Client: The target is the bacterial large ribosomal subunit protein uL23: MSKLAQDIIIRPIISEASMDGMADRKYSFEVAKDANKIEIANAVEKLFNVKVKKVNTVNCKGKLRRYGMYQGYTSSWKKAIVTLTADSKTIEFFDGLM

The starting nanobody is: EVQLVESGGGLVQPGRSLTLSCAASGFLVREALMGWYRQAPGKQRELVAAIYDGVIVYADSVKGRFTISRDNAKNSIYLQMNSLRPEDTALYYCAALVMGEGAKTYWGQGTQVTVSS

In silico complex, binder last:
């Protein structure tokens, strides 16, 4: 069963490192753990109306969270680094970094 | 309908402070990537600060001087600007990347900040 694009691309990832990569047309997202690179590429193209050159994925550990006096880990998650083609539109929100 | 309404701009002396506000409607700020941009005359628009979930980023030029914050109850974001310099003079925009069936970026009309003796 195919997933909707918004179910594959969960949220953008914002950090100093991801902002630096935007000059190179690289954008980072949290993605569905079971999504493959082809599904991720298609979802990004559909959601943002851009052309994807390649996708790299990283499996990430959950964050340590404090809840008052005790701690717990959030679940693990998958990060995708999506590189756009040179002739693609950029993602408008991030245009101020280019 | 999505709207972003900025306020709080003005003319201030170097070294002083201002707080900008952005009131959002049509979506929840807690669910969007929110940011402040600025554009000086003849320059490209640049990101100043962004907030998504619990993560905040700043442009290098404003780190330590500017603070972005979010008030989910008022559905608003803020930019506290301290130690203002003449180079901070710009039209400041609130922006939102709202995720849904498609992703769309929304912009406010901007609020002018002028830092001058």
């Amino acid at each position: 069963m195919s997933k909707l694009a918004q179910d594959i691309i969960i949220r953008p990832i914002i950090s100093e490192a991801s902002m630096d990569g935007m000059a190179d047309r690289k954008y980072s997202f949290e993605v569905a753990k079971d999504a493959n690179k082809i599904e991720i590429a298609n979802a990004v193209e559909k959601l943002f109306n851009v052309k994807v050159k390649k996708v790299n994925t990283v499996n990430c550990k959950g964050k340590l969270r404090r809840y008052g006096m005790y701690q717990g880990y959030t679940s693990s998650w998958k990060k995708a680094i999506v590189t756009l083609t040179a002739d693609s539109k950029t993602i408008e929100f991030f245009d101020g970094l280019m | 309908e999505v709207q972003l309404v900025e306020s709080g701009g003005g003319l201030v002396q170097p070294g002083r402070s201002l707080t900008l506000s952005c009131a959002a409607s049509g979506f929840l700020v807690r669910e969007a990537l929110m940011g402040w941009y600025r554009q000086a005359p003849g320059k490209q628009r640049e990101l100043v600060a962004a907030i998504y979930d619990g993560v905040i980023v700043y442009a290098d030029s404003v780190k330590g001087r500017f603070t972005i914050s979010r008030d989910n109850a008022k559905n608003s974001i803020y930019l506290q600007m301290n130690s203002l310099r003449p180079e901070d003079t710009a039209l400041y925009y609130c922006a939102a990347l709202v995720m849904g069936e498609g992703a769309k970026t929304y912009w406010g009309q901007g609020t002018q900040v002028t830092v001058s003796s």

Consultant: Every structure I describe, and every gain, loss or lack of change, is computed rather than measured.

Client: Numbering sequentially along each chain, does binder Val57 to Ile, in CDR2, loosen the hold on the target?

Consultant: No, the predicted hold is about the same. Valine rests against target Ser15 and Met19, while the longer isoleucine meets Ile14 and Met19. That looks like an even trade, and the starting design remains the baseline.

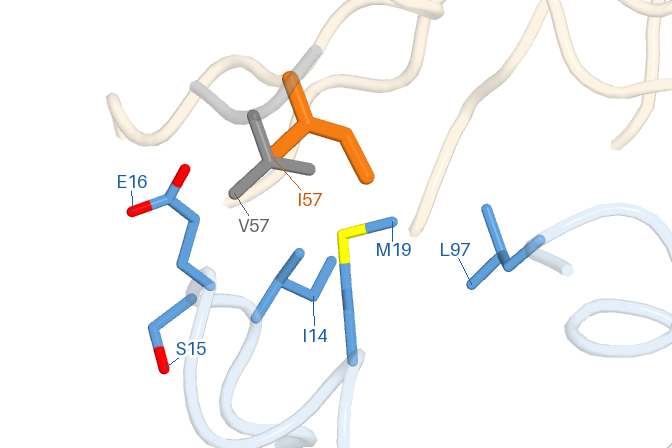
Val57 to Ile, with the old side chain gray, the new one orange, and target residues including Ile14, Ser15 and Met19 blue. Dashes in these pictures mark polar contacts in a single prediction; some don't hold up in repeat predictions, and the text doesn't count them.

Client: Is Gly35 to Arg in CDR1, together with Gly102 to Ala in CDR3, deleterious to binding?

Consultant: Yes, it is predicted to be severely deleterious. The binder's glycines only graze the target, Gly35 at Phe93 and Gly102 at Leu47. The mutant has no reliable bound arrangement. Arginine may crowd target Phe93, but this pair cannot assign blame, and neither replacement is kept.

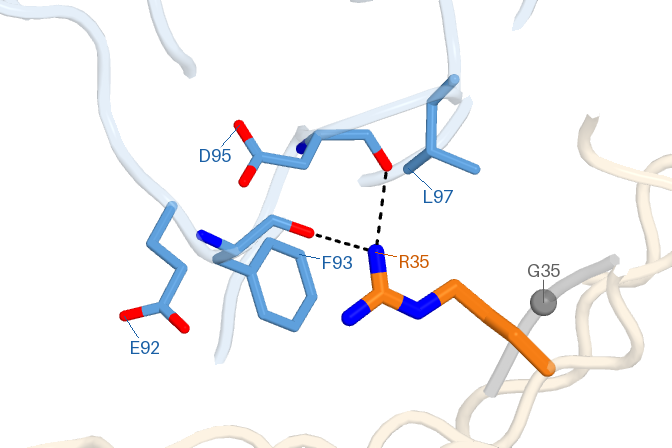
Gly35 to Arg, with target Glu92, Phe93, Asp95 and Leu97.

Client: Does Thr105 to Lys, in CDR3, disrupt the binder's association with the target?

Consultant: Yes, modelled association is badly disrupted. Threonine lies against target Glu92 and Phe93 and hydrogen-bonds to the Phe93 backbone. Lysine might seem a good partner for the glutamate, yet the mutant cannot be placed with confidence. A long, flexible chain probably cannot reproduce threonine's close fit, so Thr105 stays.

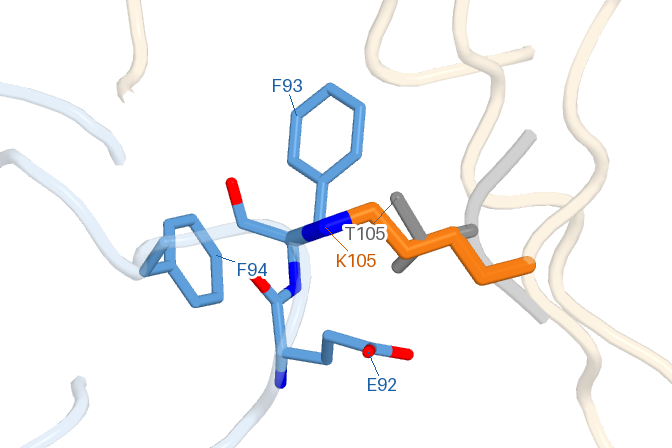
Thr105 to Lys, with target Glu92, Phe93 and Phe94.

Client: Do Tyr52 to Ile in CDR2 and Gly100 to Thr in CDR3 reduce the binder's hold?

Consultant: No, the predicted hold becomes firmer. Isoleucine keeps tyrosine's contacts with target Arg11 and Pro12 and adds Ile14, a natural partner for a branched hydrocarbon. Gly100 skims target Gln6 and Leu47, whereas threonine makes no lasting contact. The contacts point toward position 52, though the replacements come together and neither can claim the gain. Both enter the baseline.

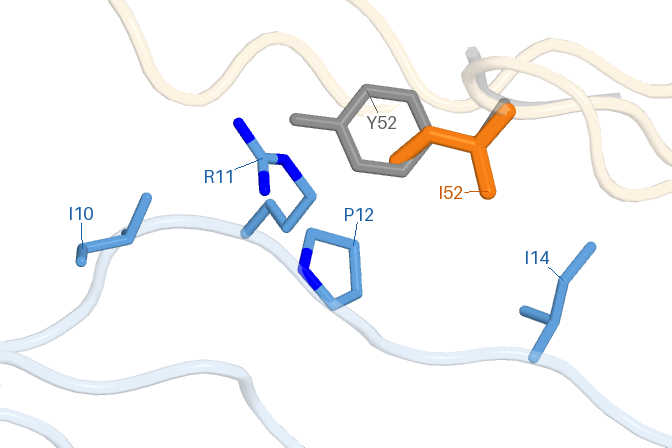
Tyr52 to Ile, with target Ile10, Arg11, Pro12 and Ile14.

Client: Is Leu33 to Gln in CDR1, combined with Thr105 to His, deleterious?

Consultant: Yes, computed binding is worse. Leucine touches target Pro12, Ile14, Phe93 and Phe94, while polar glutamine retains only Pro12 and Phe93. Histidine still meets target Phe93 but lacks threonine's hydrogen bond and its contact with Glu92.

The surroundings shift too. Among other changes, binder Arg45 gains a salt bridge to target Glu92, while binder Ala95 leaves target Phe93 and binder Tyr37 leaves target Gly96. Either replacement could be responsible, and both are dropped.

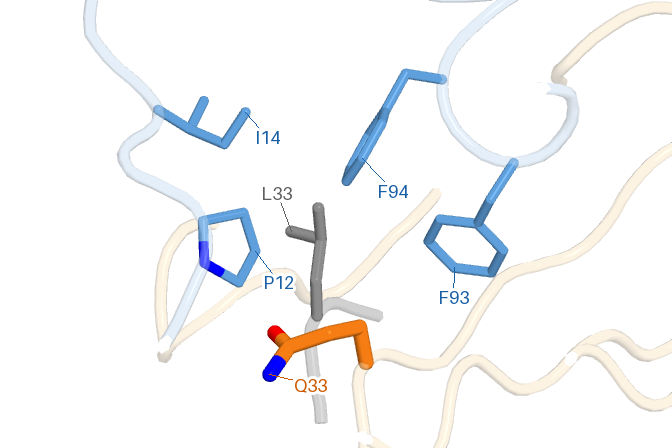
Leu33 to Gln, with target Pro12, Ile14, Phe93 and Phe94.

Client: Does Leu97 to Gln, in the binder's CDR3, disrupt association?

Consultant: Yes, predicted association suffers greatly. This leucine nestles among target Phe48, Phe93 and Phe94, and with glutamine no convincing complex emerges. The side chains are similar in size, so the likely problem is burying an amide among aromatic rings that offer it no good hydrogen-bond partners. Leucine stays.

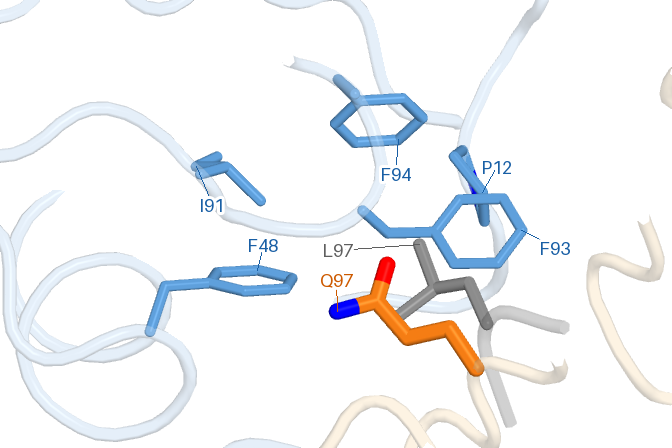
Binder Leu97 to Gln, with target residues including Phe48, Phe93 and Phe94.

Client: Does Thr105 to Asn weaken the hold on the target?

Consultant: Yes, the hold is expected to weaken. Asparagine is fairly small and polar, like threonine, but the mutant's placement is too uncertain to describe its contacts. I infer that polarity alone is insufficient, and that threonine's hydroxyl and methyl groups suit the spot beside target Glu92 and Phe93. The baseline is unchanged.

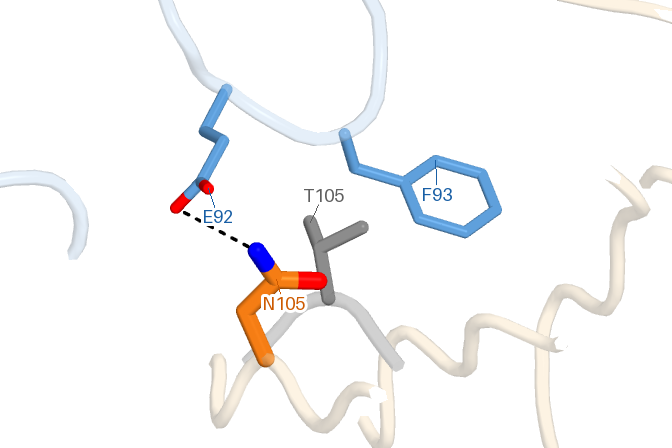
Thr105 to Asn, with target Glu92 and Phe93.

Client: Is Asp53 to Tyr, in CDR2, deleterious to binding?

Consultant: Yes, it is deleterious in the predictions. Aspartate forms a salt bridge with target Arg11. Tyrosine lies against Arg11 and Pro12 but has no charge to offer. Binder Leu33, Tyr37 and Val57 also lose their packing against target Ile14, Phe93 and Met19, respectively, which suggests that the ring shifts the whole binder. Asp53 is retained.

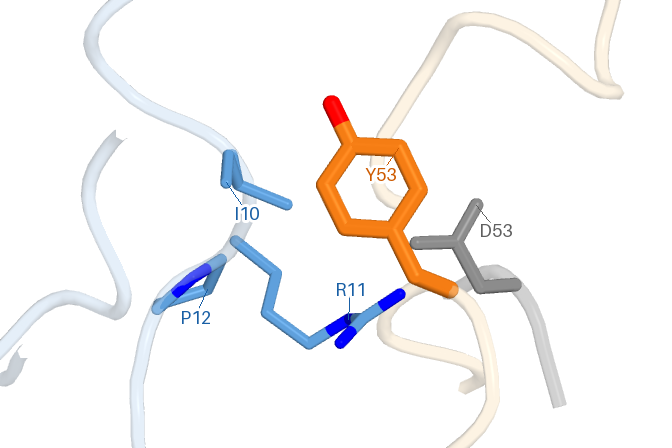
Asp53 to Tyr, with the old binder laid onto the new pose beside target Ile10, Arg11 and Pro12.

Client: Does Gly35 to Arg disrupt association on its own?

Consultant: Yes, computed association is severely disrupted. Where glycine just brushes target Phe93, arginine again leaves no dependable complex. The damage therefore needs no help from Gly102 to Ala. There is probably too little room here for a large, charged side chain, and Gly35 stays.

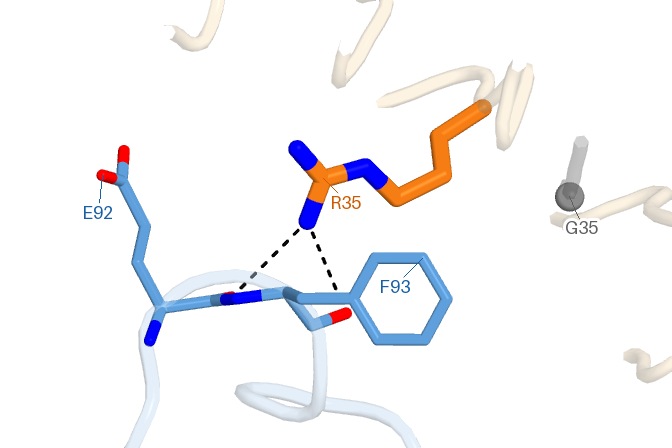
Gly35 to Arg, with target Glu92 and Phe93.

Client: Do Ile52 to Asp and Thr100 to Gly together reduce the hold?

Consultant: No, the modelled hold is essentially unaffected. Aspartate only skims target Arg11, Pro12 and Ile14, where isoleucine sits snugly, and the restored glycine lightly touches target Gln6 and Leu47. The contacts do not explain why losing that packing costs so little. Attraction to target Arg11 might compensate, or the replacements might offset each other. The baseline keeps Ile52 and Thr100.

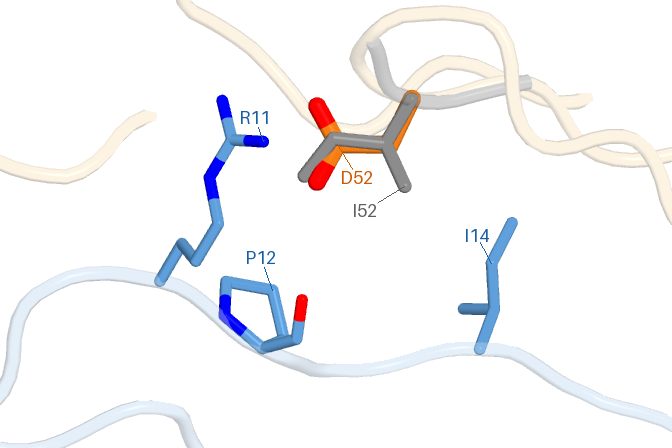
Ile52 to Asp, with target Arg11, Pro12 and Ile14.

Client: Is Gly35 to Tyr deleterious to binding of the target?

Consultant: Yes, predicted binding declines. Unlike glycine, the new tyrosine presses against target Phe93 and hydrogen-bonds to its backbone. However, the binder's framework Tyr37 loses those same interactions, and binder Leu33 loses target Ile14. The added ring seems to make its contacts by displacing a useful neighbor, so glycine remains.

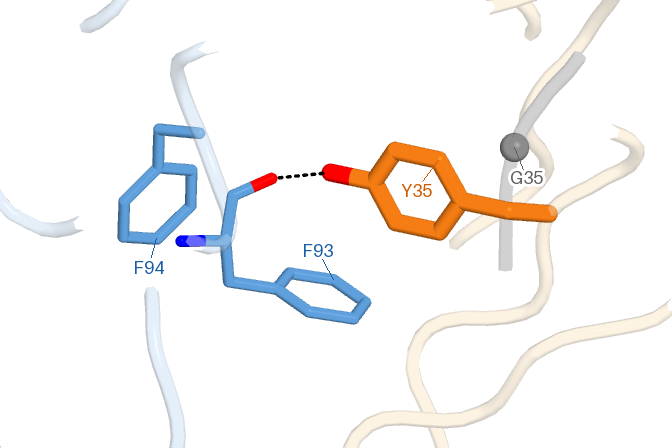
Gly35 to Tyr, with target Phe93 and Phe94.

Client: Does Gly102 to Ser disrupt the association?

Consultant: No, association is computed to be about the same. Serine, like glycine, makes only glancing contact with target Leu47. Its small polar side chain appears to be tolerated without adding anything, and it is not carried forward.

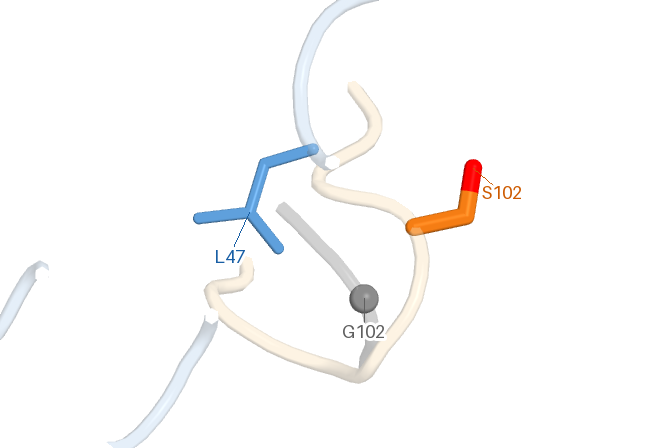
Gly102 to Ser, with target Leu47.

Client: Does Leu33 to Lys, paired with Gly102 to Arg, reduce how well the binder holds on?

Consultant: Yes, the predicted hold is greatly reduced, and no trustworthy arrangement remains. Lysine would bring a charge into the nonpolar patch of target Pro12, Ile14, Phe93 and Phe94 that leucine covers. That is a plausible cause, although arginine near target Leu47 may contribute. Neither replacement is kept.

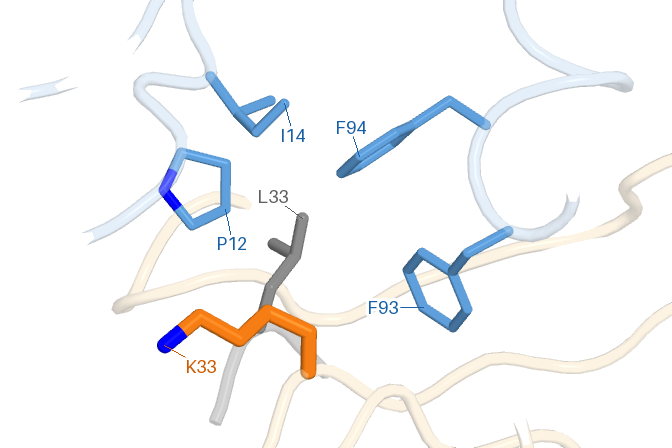
Leu33 to Lys, with target Pro12, Ile14, Phe93 and Phe94.

Client: Is Val55 to Ser, in CDR2, deleterious?

Consultant: No, it is predicted to be advantageous. Both side chains lie against target Ile14, so the contacts do not account for the gain. A smaller, polar residue might better suit the loop's shape or its exposure to water, but that is conjecture. Ser55 joins the baseline.

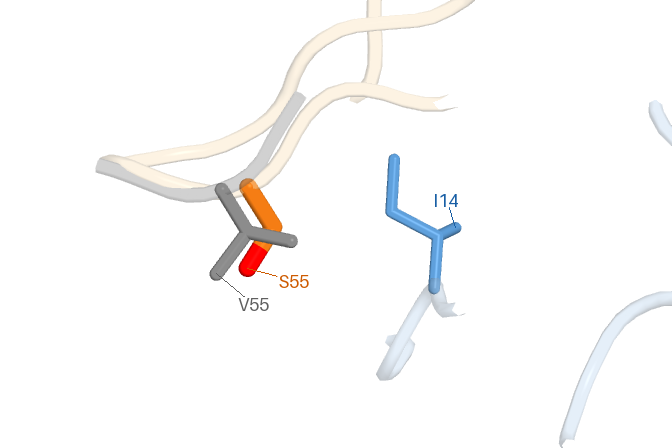
Val55 to Ser, with target Ile14.

Client: Does Gly102 to Ile disrupt association with the target?

Consultant: No, modelled association is promoted. Isoleucine, like glycine, hardly reaches target Leu47. Next door, however, binder Ala103 recovers a backbone-to-backbone hydrogen bond with that leucine, also seen in the starting design, while binder Ile52 loses its packing against target Arg11. The branched residue may restrict CDR3 to a shape that favors the bond. Ile102 enters the baseline.

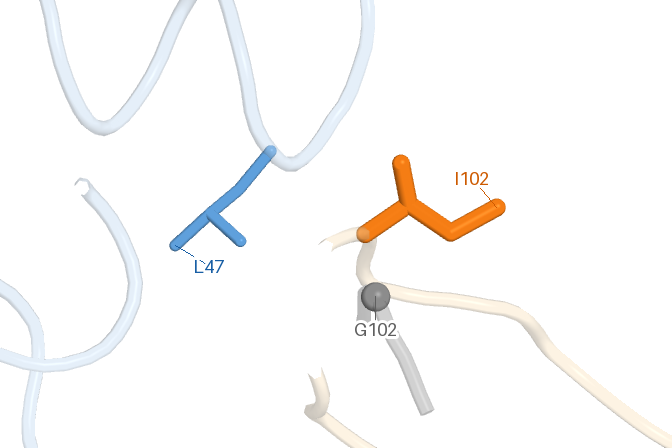
Gly102 to Ile, with target Leu47.

Client: Does Thr100 to Gly, by itself, loosen the hold?

Consultant: No, the expected hold barely changes. In this baseline either residue only brushes target Gln6 and Leu47, and binder Met99 loses contact with target Pro12 at no evident cost. Thr100 stays, but its apparent unimportance hints that the earlier paired gain owes more to replacing Tyr52.

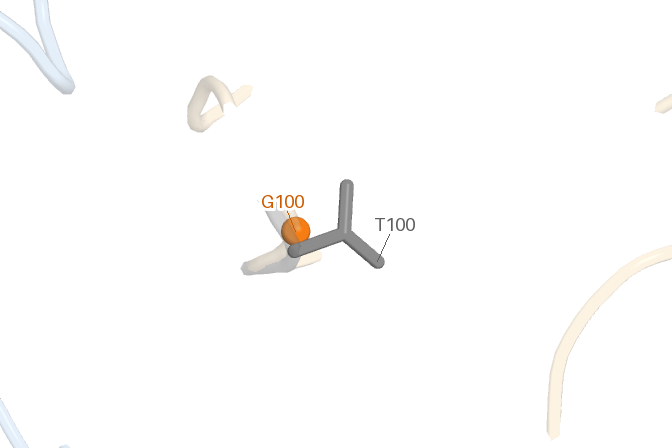
Thr100 to Gly, with no target residue close enough to be drawn.

Client: Which design comes out best overall?

Consultant: The one carrying Tyr52 to Ile, Val55 to Ser, Gly100 to Thr and Gly102 to Ile. Its predicted binding is far better than that of the start, with moderate confidence in the modelled interface.

Its sequence is: EVQLVESGGGLVQPGRSLTLSCAASGFLVREALMGWYRQAPGKQRELVAAIIDGSIVYADSVKGRFTISRDNAKNSIYLQMNSLRPEDTALYYCAALVMTEIAKTYWGQGTQVTVSS

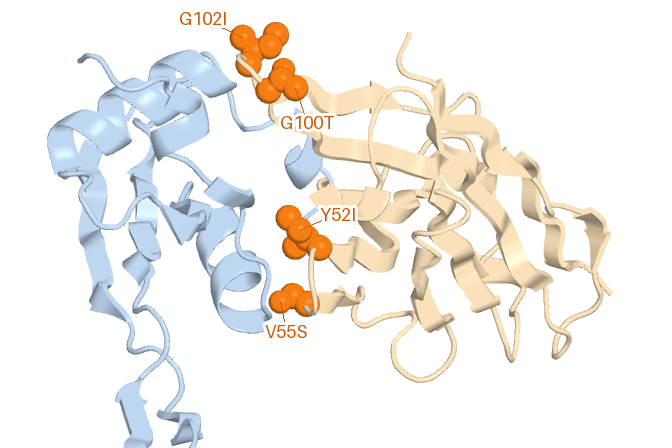
The whole final complex, with the target pale blue, the binder pale orange and side chains that differ from the start as orange spheres.

Client: What does this target want from a binder?

Consultant: The predictions favor a close, largely nonpolar fit around target Phe93 and nearby Pro12, Ile14, Phe48 and Phe94. Binder Leu33 and Leu97 supply it, supported by Ala95 and Met99. Binder Tyr37 and Thr105 hydrogen-bond to the backbone of target Phe93, and glycine at binder position 35 appears to leave the necessary room.

Around that center, they favor binder Asp53 opposite target Arg11. The best model also links binder Lys63 to target Glu16 and binder Trp107 to target Glu92, though no mutant probes those pairs. Serine is preferred to valine at binder position 55, and isoleucine to glycine at 102, perhaps through loop shape. Position 52 does well with isoleucine but seems to accept aspartate, while 57 and 100 tolerate the modest changes tried.

The predictions argue against bulky residues at binder position 35, glutamine at 97, tyrosine at 53, and lysine or asparagine at 105. Polar or charged residues at 33 and histidine at 105 also look unfavorable, though that evidence comes only from paired replacements.